Substitutions in an antibody Fv modelled against a hydrogenase maturation protease

The surface covered by the binder consisted mainly of a helix near the target's C-terminus, flanked by a strand on one side and the end of an earlier helix on the other. The target was a hydrogenase maturation protease from Alphaproteobacteria, possibly a single domain of it. All structures and outcomes here were computed, and none was tested experimentally.

Target sequence: MLLIGYGNPGRGDDGLGPAFSETMAAKGLPSWEIDTDYQLVAEHAFDVSQHDLVVFADAEIGASVPYSFREIKPGAQEVLGSHSLVPETVLALCQTLYGAEPRAYVLGISGKDFGEVKEGLSAEAQANLAEAEGFFLDWAGKLSACTA

Starting Fv: VH: EVKLHQSGAELVNPGASVKISCKAPGYPYTFNDIEWVKQRPGHGLEWIGEIDINDGETNYNEKFKDKATFTADTSSNTAYMQLSSLTSDDSAVYYCAKSAIRYWGQGTTVTVSS VL: DIELTQSPSSMYASLGERVTITCKASQDINGYLNWFQQKPGKSPKTLIYHADYLKDGVPSRFSGSGSGQDYSLIISSLEFEDMGIYYCLQTFQYPWTFGGGTKLELK

A model of the two together, with the target as the first chain:
């Protein structure tokens, strides 16, 4: 299973994805490969193709406090700028280039302070991150319990 | 803070059934599990099982599968546990809990008259 | 089923004392262990989840540690409000199971 946390730690709450994946990496979760990146790129499609299940974790503006969690399918190719991809596009590339169809989820962690060039999460974002971490640990644990 | 609200205390006759409710705040995500826990004086805590309010999927502790039945109402984000064929051994405080038992309801005391 | 053995079953301690409560699992549970505090007549309150995550709003004098089969809850400096019963819970494998509890009382 693969976890990719992405975002810019130098832009306030846009650091939520990296903060999440770094915490999960420090936990040492068995059966999970954990990557931290600034953004999604086409090269991620190969890494995704090597796993049966993938979770994409990033910051999400405001709508779903404390976080949202949804299954996604390969979708319309939306490119955020000339070099950023959305998870659905990475999955589409994964299928097209490598013939793989992993199960995929997006964990969107609610934040609000994205516009400042500063390191560190707002107090609200730290609370939302803690809730998302608890959820993911519970959910990942239930995956193991079901296969046992 | 997540707040879970349970229905009030029940005094019931042996052999009857009782239905306990647990209302959770609405939360928009794929998995919405409610756990059920039994506490008898002097017997500690026992996990009864769980239900996902969103799709009705259940997992029961084998010990309780003939005693407890879980249902849910997605529109009100409410889980229910029905206890059947009540005996004095069923007299306990019953809790609902959320997020792998990180948040607890206030408890519902069930007393089975002797 | 996974059995959790808590030690001690009860204890007395003084204000300001460092308190350690242990929970031993019958098999490796890979850190899927929670700690709860219950005061008389109240619902349990979660202190620690996944071995060492302090739940938001819980005082920093509480901490958790451990891996594999052996886990500990630590209170660095006991306060009057910390009296009650402490439970561990494993969430590694169905059915989920609780420890027998540890009653903590002031001297």
């Amino acid at each position: 299973m693969l976890l990719i946390g992405y975002g810019n730690p130098g832009r306030g709450d846009d650091g939520l994805g990296p903060a999440f994946s770094e915490t999960m990496a420090a936990k040492g979760l068995p059966s999970w490969e954990i990557d931290t990146d600034y953004q999604l790129v086409a090269e991620h499609a190969f890494d995704v193709s090597q796993h049966d299940l993938v979770v994409f974790a990033d910051a999400e503006i405001g709508a779903s406090v404390p976080y949202s969690f949804r299954e996604i399918k390969p979708g319309a190719q939306e490119v955020l700028g000339s070099h950023s991809l959305v998870p659905e596009t990475v999955l589409a590339l994964c299928q097209t280039l490598y013939g793989a169809e992993p199960r995929a989820y997006v964990l969107g962690i609610s934040g609000k302070d994205f516009g400042e060039v500063k390191e560190g999460l707002s107090a609200e974002a730290q609370a939302n991150l803690a809730e998302a971490e608890g959820f993911f640990l519970d959910w990942a644990g239930k995956l193991s319990a079901c296969t046992a | 803070e997540v707040k879970l609200h349970q229905s009030g205390a029940e005094l019931v006759n042996p052999g009857a059934s009782v239905k306990i409710s647990c209302k959770a705040p609405g939360y928009p995500y794929t998995f919405n599990d409610i756990e059920w826990v039994k506490q008898r004086p002097g017997h500690g805590l026992e996990w009864i099982g769980e239900i996902d309010i969103n799709d009705g999927e259940t997992n029961y502790n084998e010990k309780f599968k003939d005693k407890a039945t879980f249902t849910a109402d997605t529109s009100s984000n409410t889980a229910y546990m029905q206890l059947s064929s009540l005996t004095s051994d069923d007299s306990a405080v019953y809790y609902c809990a959320k997020s792998a038992i990180r948040y607890w309801g206030q408890g519902t005391t069930v007393t089975v008259s002797s | 089923d996974i059995e959790l053995t808590q030690s001690p079953s009860s204890m007395y301690a003084s204000l300001g004392e460092r308190v350690t409560i242990t929970c031993k699992a019958s098999q490796d549970i890979n850190g899927y262990l929670n700690w709860f505090q219950q005061k008389p007549g109240k619902s349990p309150k979660t202190l620690i989840y996944h071995a060492d995550y302090l739940k938001d709003g819980v005082p920093s004098r509480f901490s958790g540690s451990g891996s594999g089969q052996d886990y500990s809850l630590i209170i660095s400096s006991l306060e009057f409000e910390d009296m009650g019963i402490y439970y561990c819970l494993q969430t590694f494998q169905y059915p989920w199971t609780f420890g027998g509890g540890t009653k903590l009382e002031l001297k």

Numbering is sequential along each chain, and binder residues are marked VH or VL. Each variant was built on, and compared with, the best design so far, termed the incumbent.

The first variant carried VL Tyr53Lys in CDR-L2, where the tyrosine lay against target Lys27, Glu133 and Leu137. The predicted verdict was a severely impaired binder, and the starting design was kept. The variant could not be placed reliably on the target. A positive charge beside target Lys27 was probably unfavorable.

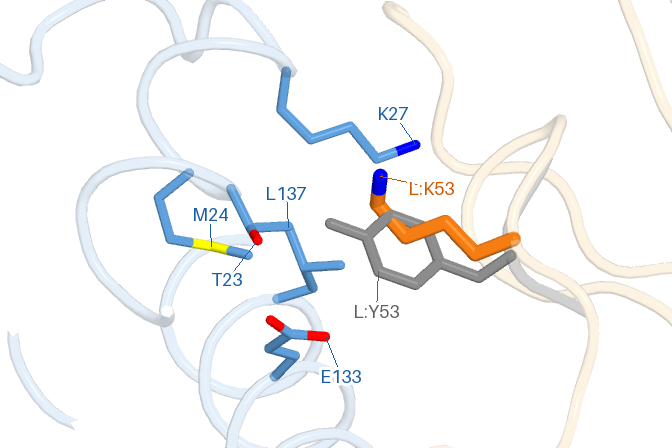
VL Tyr53Lys overlaid on the earlier pose near target Lys27, Glu133 and Leu137, with the old side chain gray, the new one orange and target residues blue. Throughout, dashed lines are the polar contacts of just the one model drawn; some don't hold up in repeat predictions, and the text doesn't count them.

VL Tyr49Leu replaced a framework tyrosine that covered target Gly134 and hydrogen-bonded to the backbone of Ala130. With leucine in place, the binder was predicted to fall far short of the incumbent, and the change was dropped. No dependable binding mode emerged. Glycine leaves a flat patch on a helix, which a tyrosine ring may fit better than a branched side chain.

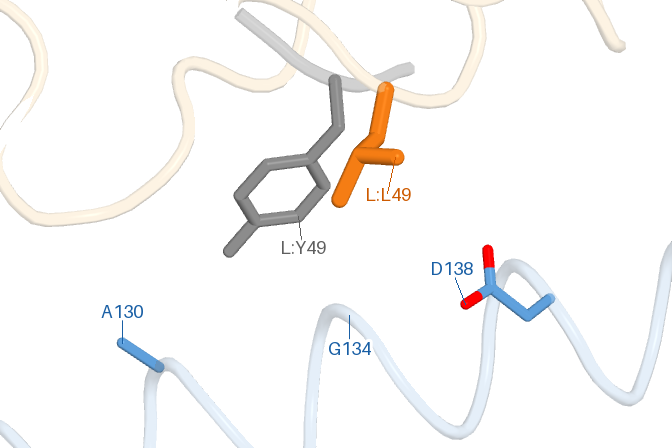
VL Tyr49Leu with target Ala130, Gly134 and Asp138.

VH Tyr29Thr, VH Arg102Leu, VL Asn30Gly and VL Tyr49Trp were combined next. The original residues had, respectively, contacted target Tyr67, formed a salt bridge with Glu131, grazed Pro30 and covered Gly134. This sequence was predicted to bind much more loosely and was discarded. Its placement was uncertain, and the lost charge pair and bulkier ring were both possible causes.

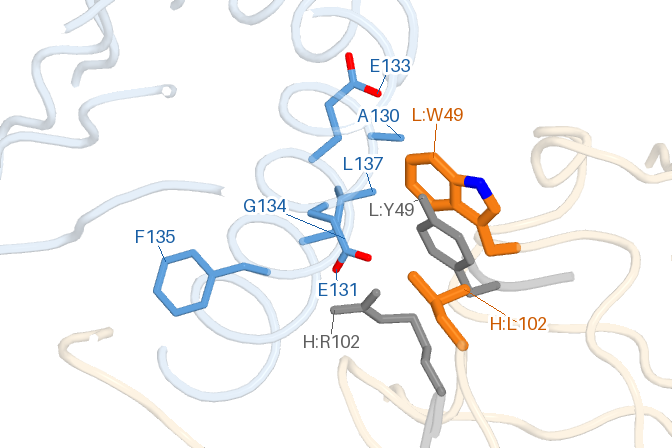
VL Tyr49Trp and VH Arg102Leu with target Ala130, Glu131 and Gly134.

VH Tyr29Phe, VH Phe31Lys and VL Trp96Gly altered aromatic residues that rested on target Tyr67, on Phe69 and Trp139, and on Lys142, respectively. The computed verdict was a greatly weakened binder, which was not retained. No reliable complex was obtained. Putting a charge among aromatic rings or removing the tryptophan beside Lys142 could each have been costly.

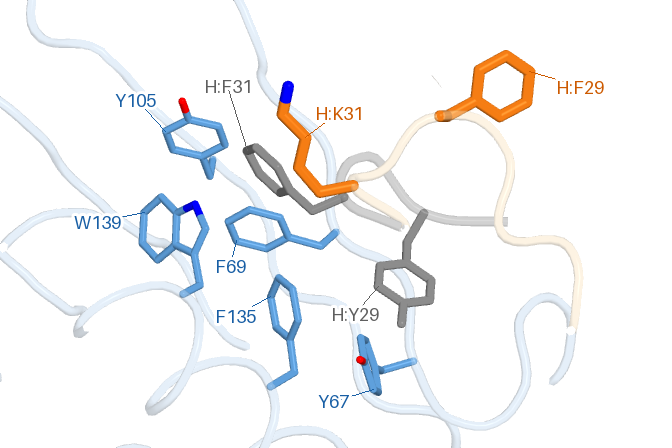
VH Phe31Lys and VH Tyr29Phe overlaid on the earlier pose near target Tyr67, Phe69 and Trp139.

VH Tyr29Phe was then paired with VH Tyr103Phe. The first tyrosine contacted target Tyr67, and the second, in CDR-H3, hydrogen-bonded to Glu131. With both hydroxyls removed, the binder appeared in the model to underperform the incumbent, which stayed. The pose was again uncertain. Phenylalanine cannot make the bond to Glu131, but the two substitutions could not be judged separately.

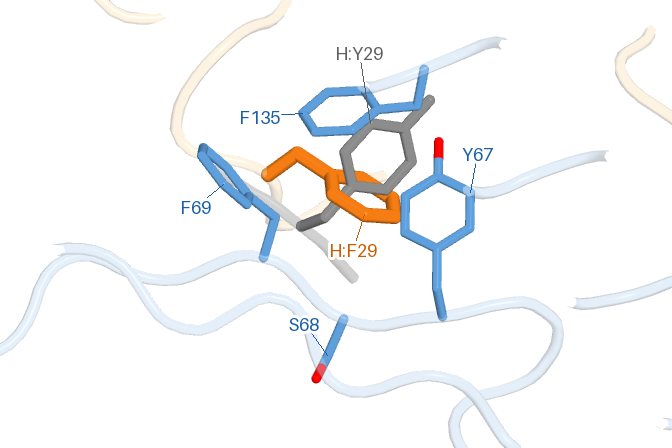
VH Tyr29Phe with target Tyr67, Ser68 and Phe69.

VH Ala100Ser changed a CDR-H3 residue touching target Asp138, while VL Tyr53Phe changed the ring beside Lys27, Glu133 and Leu137. The sequence containing both was predicted to bind more tightly and became the incumbent. The serine stayed against Asp138, and the phenylalanine met target Thr23, Lys27 and Leu137, although VH Arg102 lost its salt bridge with Glu131. A nonpolar ring may have suited the leucine and the lysine's hydrocarbon stem, but the serine could also have contributed.

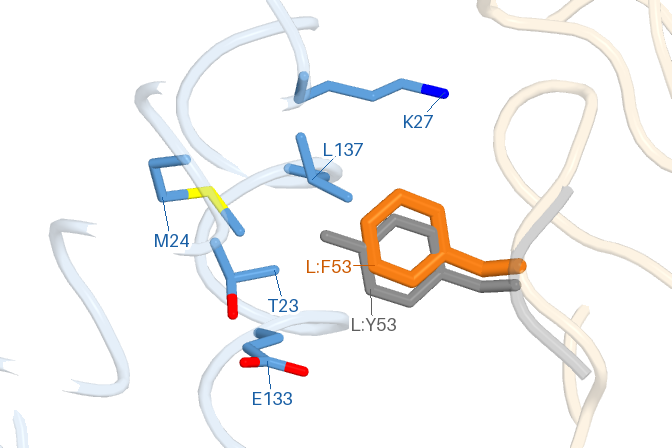
VL Tyr53Phe with target Thr23, Lys27, Glu133 and Leu137.

VH Tyr27Val shortened a CDR-H1 residue that leaned on target Tyr67. The predicted verdict was an equivalent binder, so the incumbent stood. The valine made no persistent contact with the target, suggesting that the ring had contributed little.

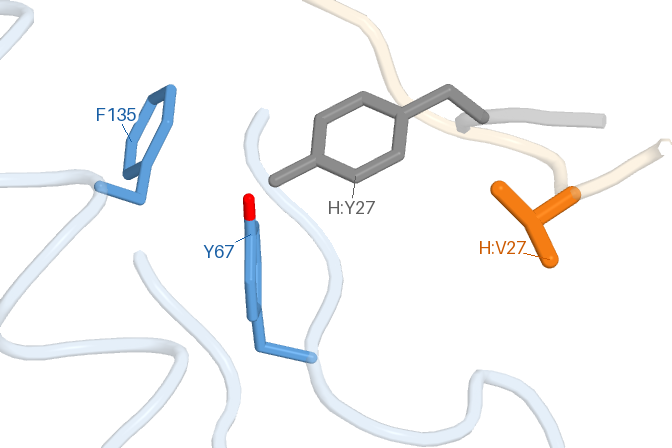
VH Tyr27Val with target Tyr67 and Phe135.

VH Phe31Pro replaced a ring that, in this incumbent, only brushed target Phe135 and Trp139. With proline in place, the binder was predicted to match the incumbent, and the change was not adopted. The proline settled against Phe135, so a compact nonpolar residue was apparently sufficient.

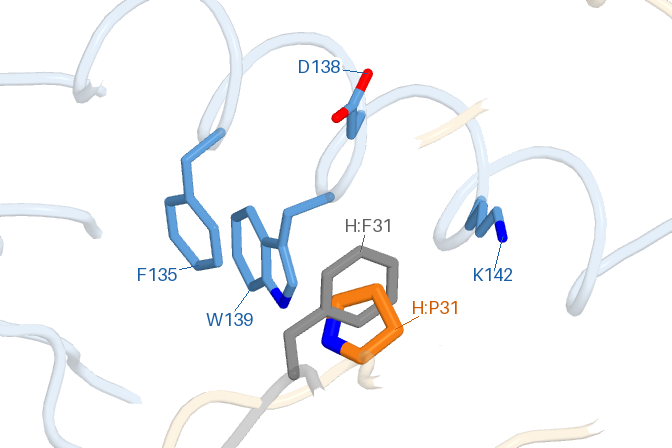
VH Phe31Pro with target Phe135 and Trp139.

VH Phe31Pro was tried again alongside VL Tyr32Phe, VL Lys55Met and VL Gln93Lys. VL Tyr32 had covered target Gly141 and hydrogen-bonded to the backbone of Leu137, whereas the lysine and glutamine had no lasting target contacts. This sequence was computed to bind more tightly, and all four substitutions were carried forward. The proline touched target Phe135 and Trp139, the new phenylalanine Ala140 and Gly141, and the new lysine Ala148; the methionine made no steady contact. VL Phe92 gained contact with target Ser144 and a backbone hydrogen bond with Ala145, while VH Tyr103 lost its bond to Glu131. Because the proline alone had been neutral, the gain probably involved the VL substitutions.

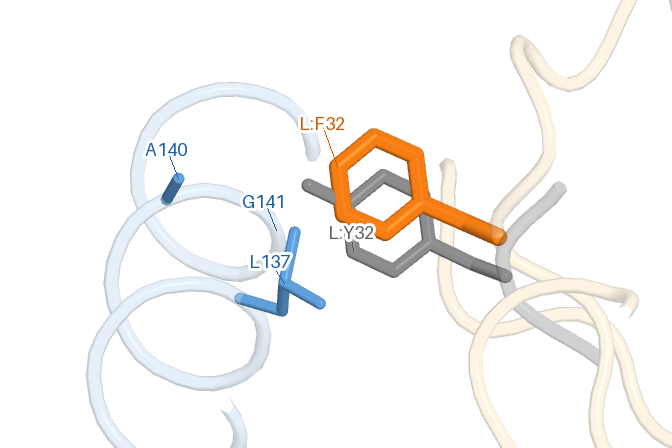
VL Tyr32Phe with target Leu137, Ala140 and Gly141.

VL Asn30Lys, VL Lys93Tyr and VL Tyr94Ile changed residues touching target Pro30, Ala148 and Ala145, respectively. The predicted verdict was a markedly poorer binder, and none was kept. The variant had no well-defined pose. Small alanines may be better covered by the original ring at VL 94, though no single cause was isolated.

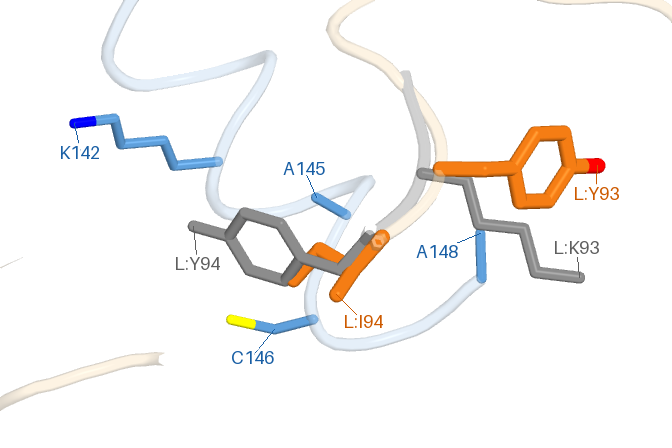
VL Lys93Tyr and VL Tyr94Ile overlaid on the earlier pose near target Ala145 and Ala148.

VH Glu50Asp shortened a salt-bridge partner of target Lys142, while VL Phe32Leu and VL Phe53Val replaced the rings over Ala140 and Gly141 and over Thr23, Lys27 and Leu137. With these in place, the binder was predicted to roughly equal the incumbent, which was retained. The pose shifted: the aspartate lost contact, and VH Asp33 and Glu35 also lost their salt bridges to Lys142. The leucine touched target Asp138, Gly141 and Lys142, and the valine only Lys27. New contacts of VH Tyr27 with target Val65, and of VH Thr30 with Tyr67, may have compensated.

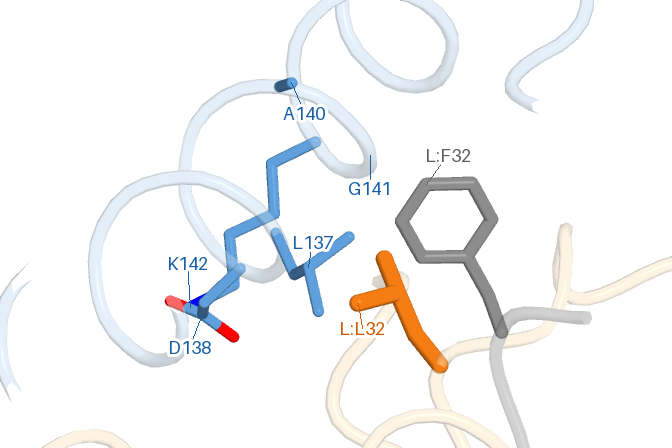
VL Phe32Leu with target Asp138, Gly141 and Lys142.

VL Asn30Ser altered the CDR-L1 residue adjoining target Pro30. The serine-containing sequence was predicted to bind more tightly and became the incumbent. Contact with Pro30 persisted. VL Phe32 gained target Leu29 and lost Ala140, and VL Phe92 lost Ser144. The smaller side chain may have let the loop settle better, but the contacts did not clearly explain the gain.

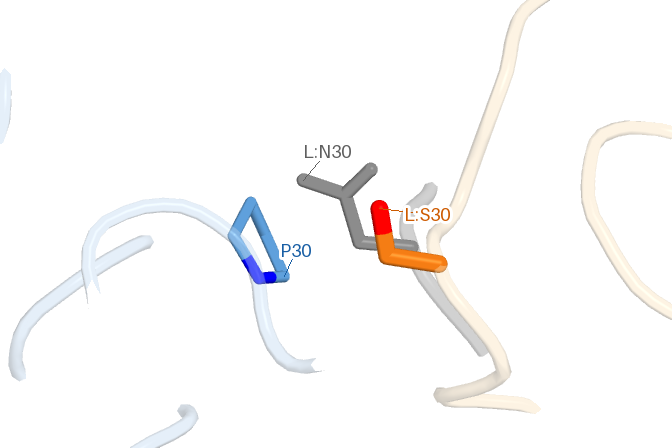
VL Asn30Ser with target Pro30.

VH Ser99Lys lengthened a CDR-H3 residue in marginal contact with target Asp138. The computed verdict was a comparable binder, and the serine was kept. The lysine only grazed Glu131 and Asp138, forming no salt bridge, which may explain why the added charge brought no benefit.

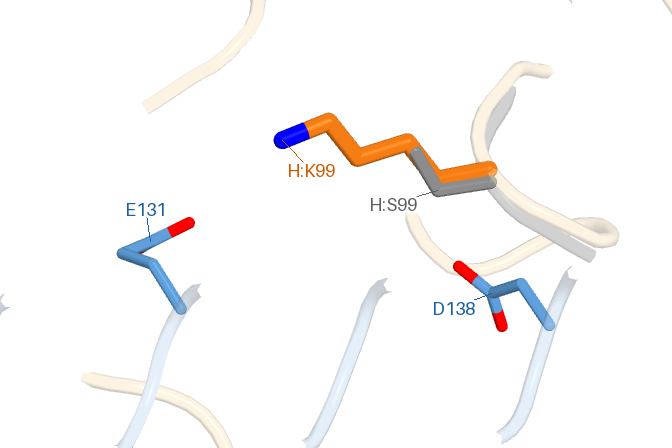
VH Ser99Lys with target Glu131 and Asp138.

VH Tyr29Gly, VH Glu35Leu, VH Ser99His and VL Tyr94Trp were introduced together. VH Tyr29 had lain against target Tyr67 and hydrogen-bonded to its backbone, the glutamate had paired with Lys142, the serine had grazed Asp138, and VL Tyr94 had covered Ala145. The binder was predicted to underperform the incumbent by a wide margin and was set aside. The glycine only brushed target Phe69 and the histidine Tyr67 and Asp138, while the tryptophan kept Ala145. The leucine made no stable contact, leaving the lost salt bridge a plausible cause, despite some new contacts elsewhere.

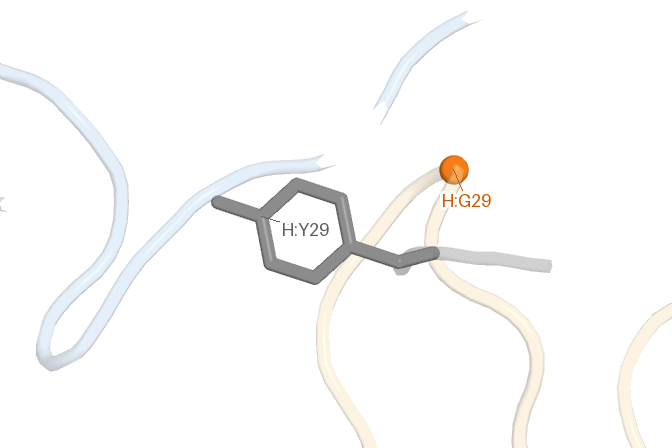
VH Tyr29Gly, with the old binder overlaid on the new pose and no target residue close enough to be drawn.

VH Glu35Val and VL Asp52Tyr replaced acidic residues paired with target Lys142 and Lys27, respectively. This sequence was predicted to bind far more loosely and was rejected. No trustworthy pose was found. Neither replacement can balance a lysine's charge, so either or both may have been responsible.

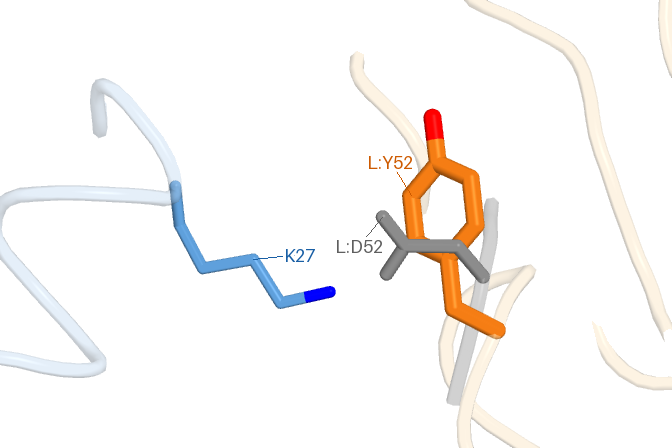
VL Asp52Tyr with target Lys27.

VH Tyr27Leu, VH Tyr29Gly and VH Thr30Val remodelled CDR-H1. The first tyrosine had only skimmed target Tyr67, the second had rested on it and bonded to its backbone, and the threonine had no consistent contact. The predicted verdict was an improved binder, and all three were adopted. The leucine lay against target Pro66 and Tyr67 and the valine against Phe69 and Phe135, while the glycine scarcely reached Phe69 and VH Pro31 lost Trp139. Aliphatic side chains probably suited this aromatic patch, perhaps helped by glycine's flexibility. The result also suggested that VH Tyr29Gly alone had not caused the earlier decline.

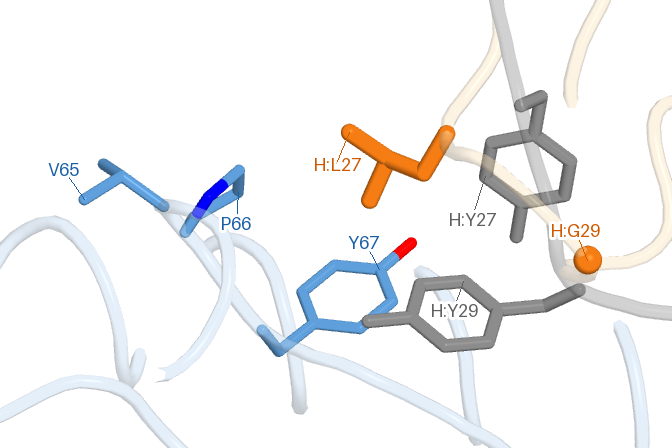
VH Tyr29Gly and VH Tyr27Leu, with the old binder overlaid on the new pose, near target Val65, Pro66 and Tyr67.

This last variant was the best overall, with a confidently modelled interface and predicted binding far better than at the start. It carried VH Tyr27Leu, Tyr29Gly, Thr30Val, Phe31Pro and Ala100Ser, and VL Asn30Ser, Tyr32Phe, Tyr53Phe, Lys55Met and Gln93Lys.

Final Fv: VH: EVKLHQSGAELVNPGASVKISCKAPGLPGVPNDIEWVKQRPGHGLEWIGEIDINDGETNYNEKFKDKATFTADTSSNTAYMQLSSLTSDDSAVYYCAKSSIRYWGQGTTVTVSS VL: DIELTQSPSSMYASLGERVTITCKASQDISGFLNWFQQKPGKSPKTLIYHADFLMDGVPSRFSGSGSGQDYSLIISSLEFEDMGIYYCLQTFKYPWTFGGGTKLELK

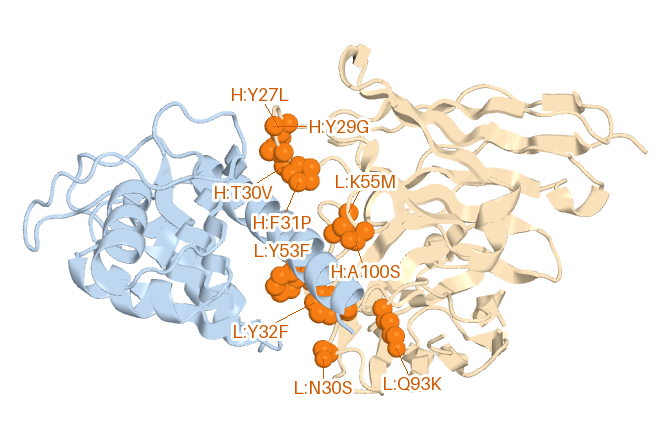
The final complex, with the target pale blue, the binder pale orange and side chains differing from the start as orange spheres.

Overall, the predictions favored acidic partners for two target lysines. Lys142 paired with VH Asp33, Glu35 and Glu50 and was flanked by VL Trp96, while Lys27 paired with VL Asp52 and hydrogen-bonded to VL His50. Target Asp138 was met by VH Arg102 and the small VH Ser100. Rings were favored over the helix's small residues, with VL Tyr49 on Gly134, VL Phe32 on Gly141 and VL Tyr94 on Ala145. Nonpolar side chains suited both flanks: VL Phe53 against Thr23, Lys27 and Leu137, and VH Leu27, Val30 and Pro31 across Pro66, Tyr67, Phe69 and Phe135. Beside target Pro30, serine was preferred to asparagine at VL 30.

The clearest changes to avoid were lysine at VL 53 and leucine at VL 49, each strongly disfavored on its own. Nonpolar replacements of VH Glu35 also fared poorly, though only in combinations, and one shifted pose gave up the Lys142 salt bridges without a predicted net loss.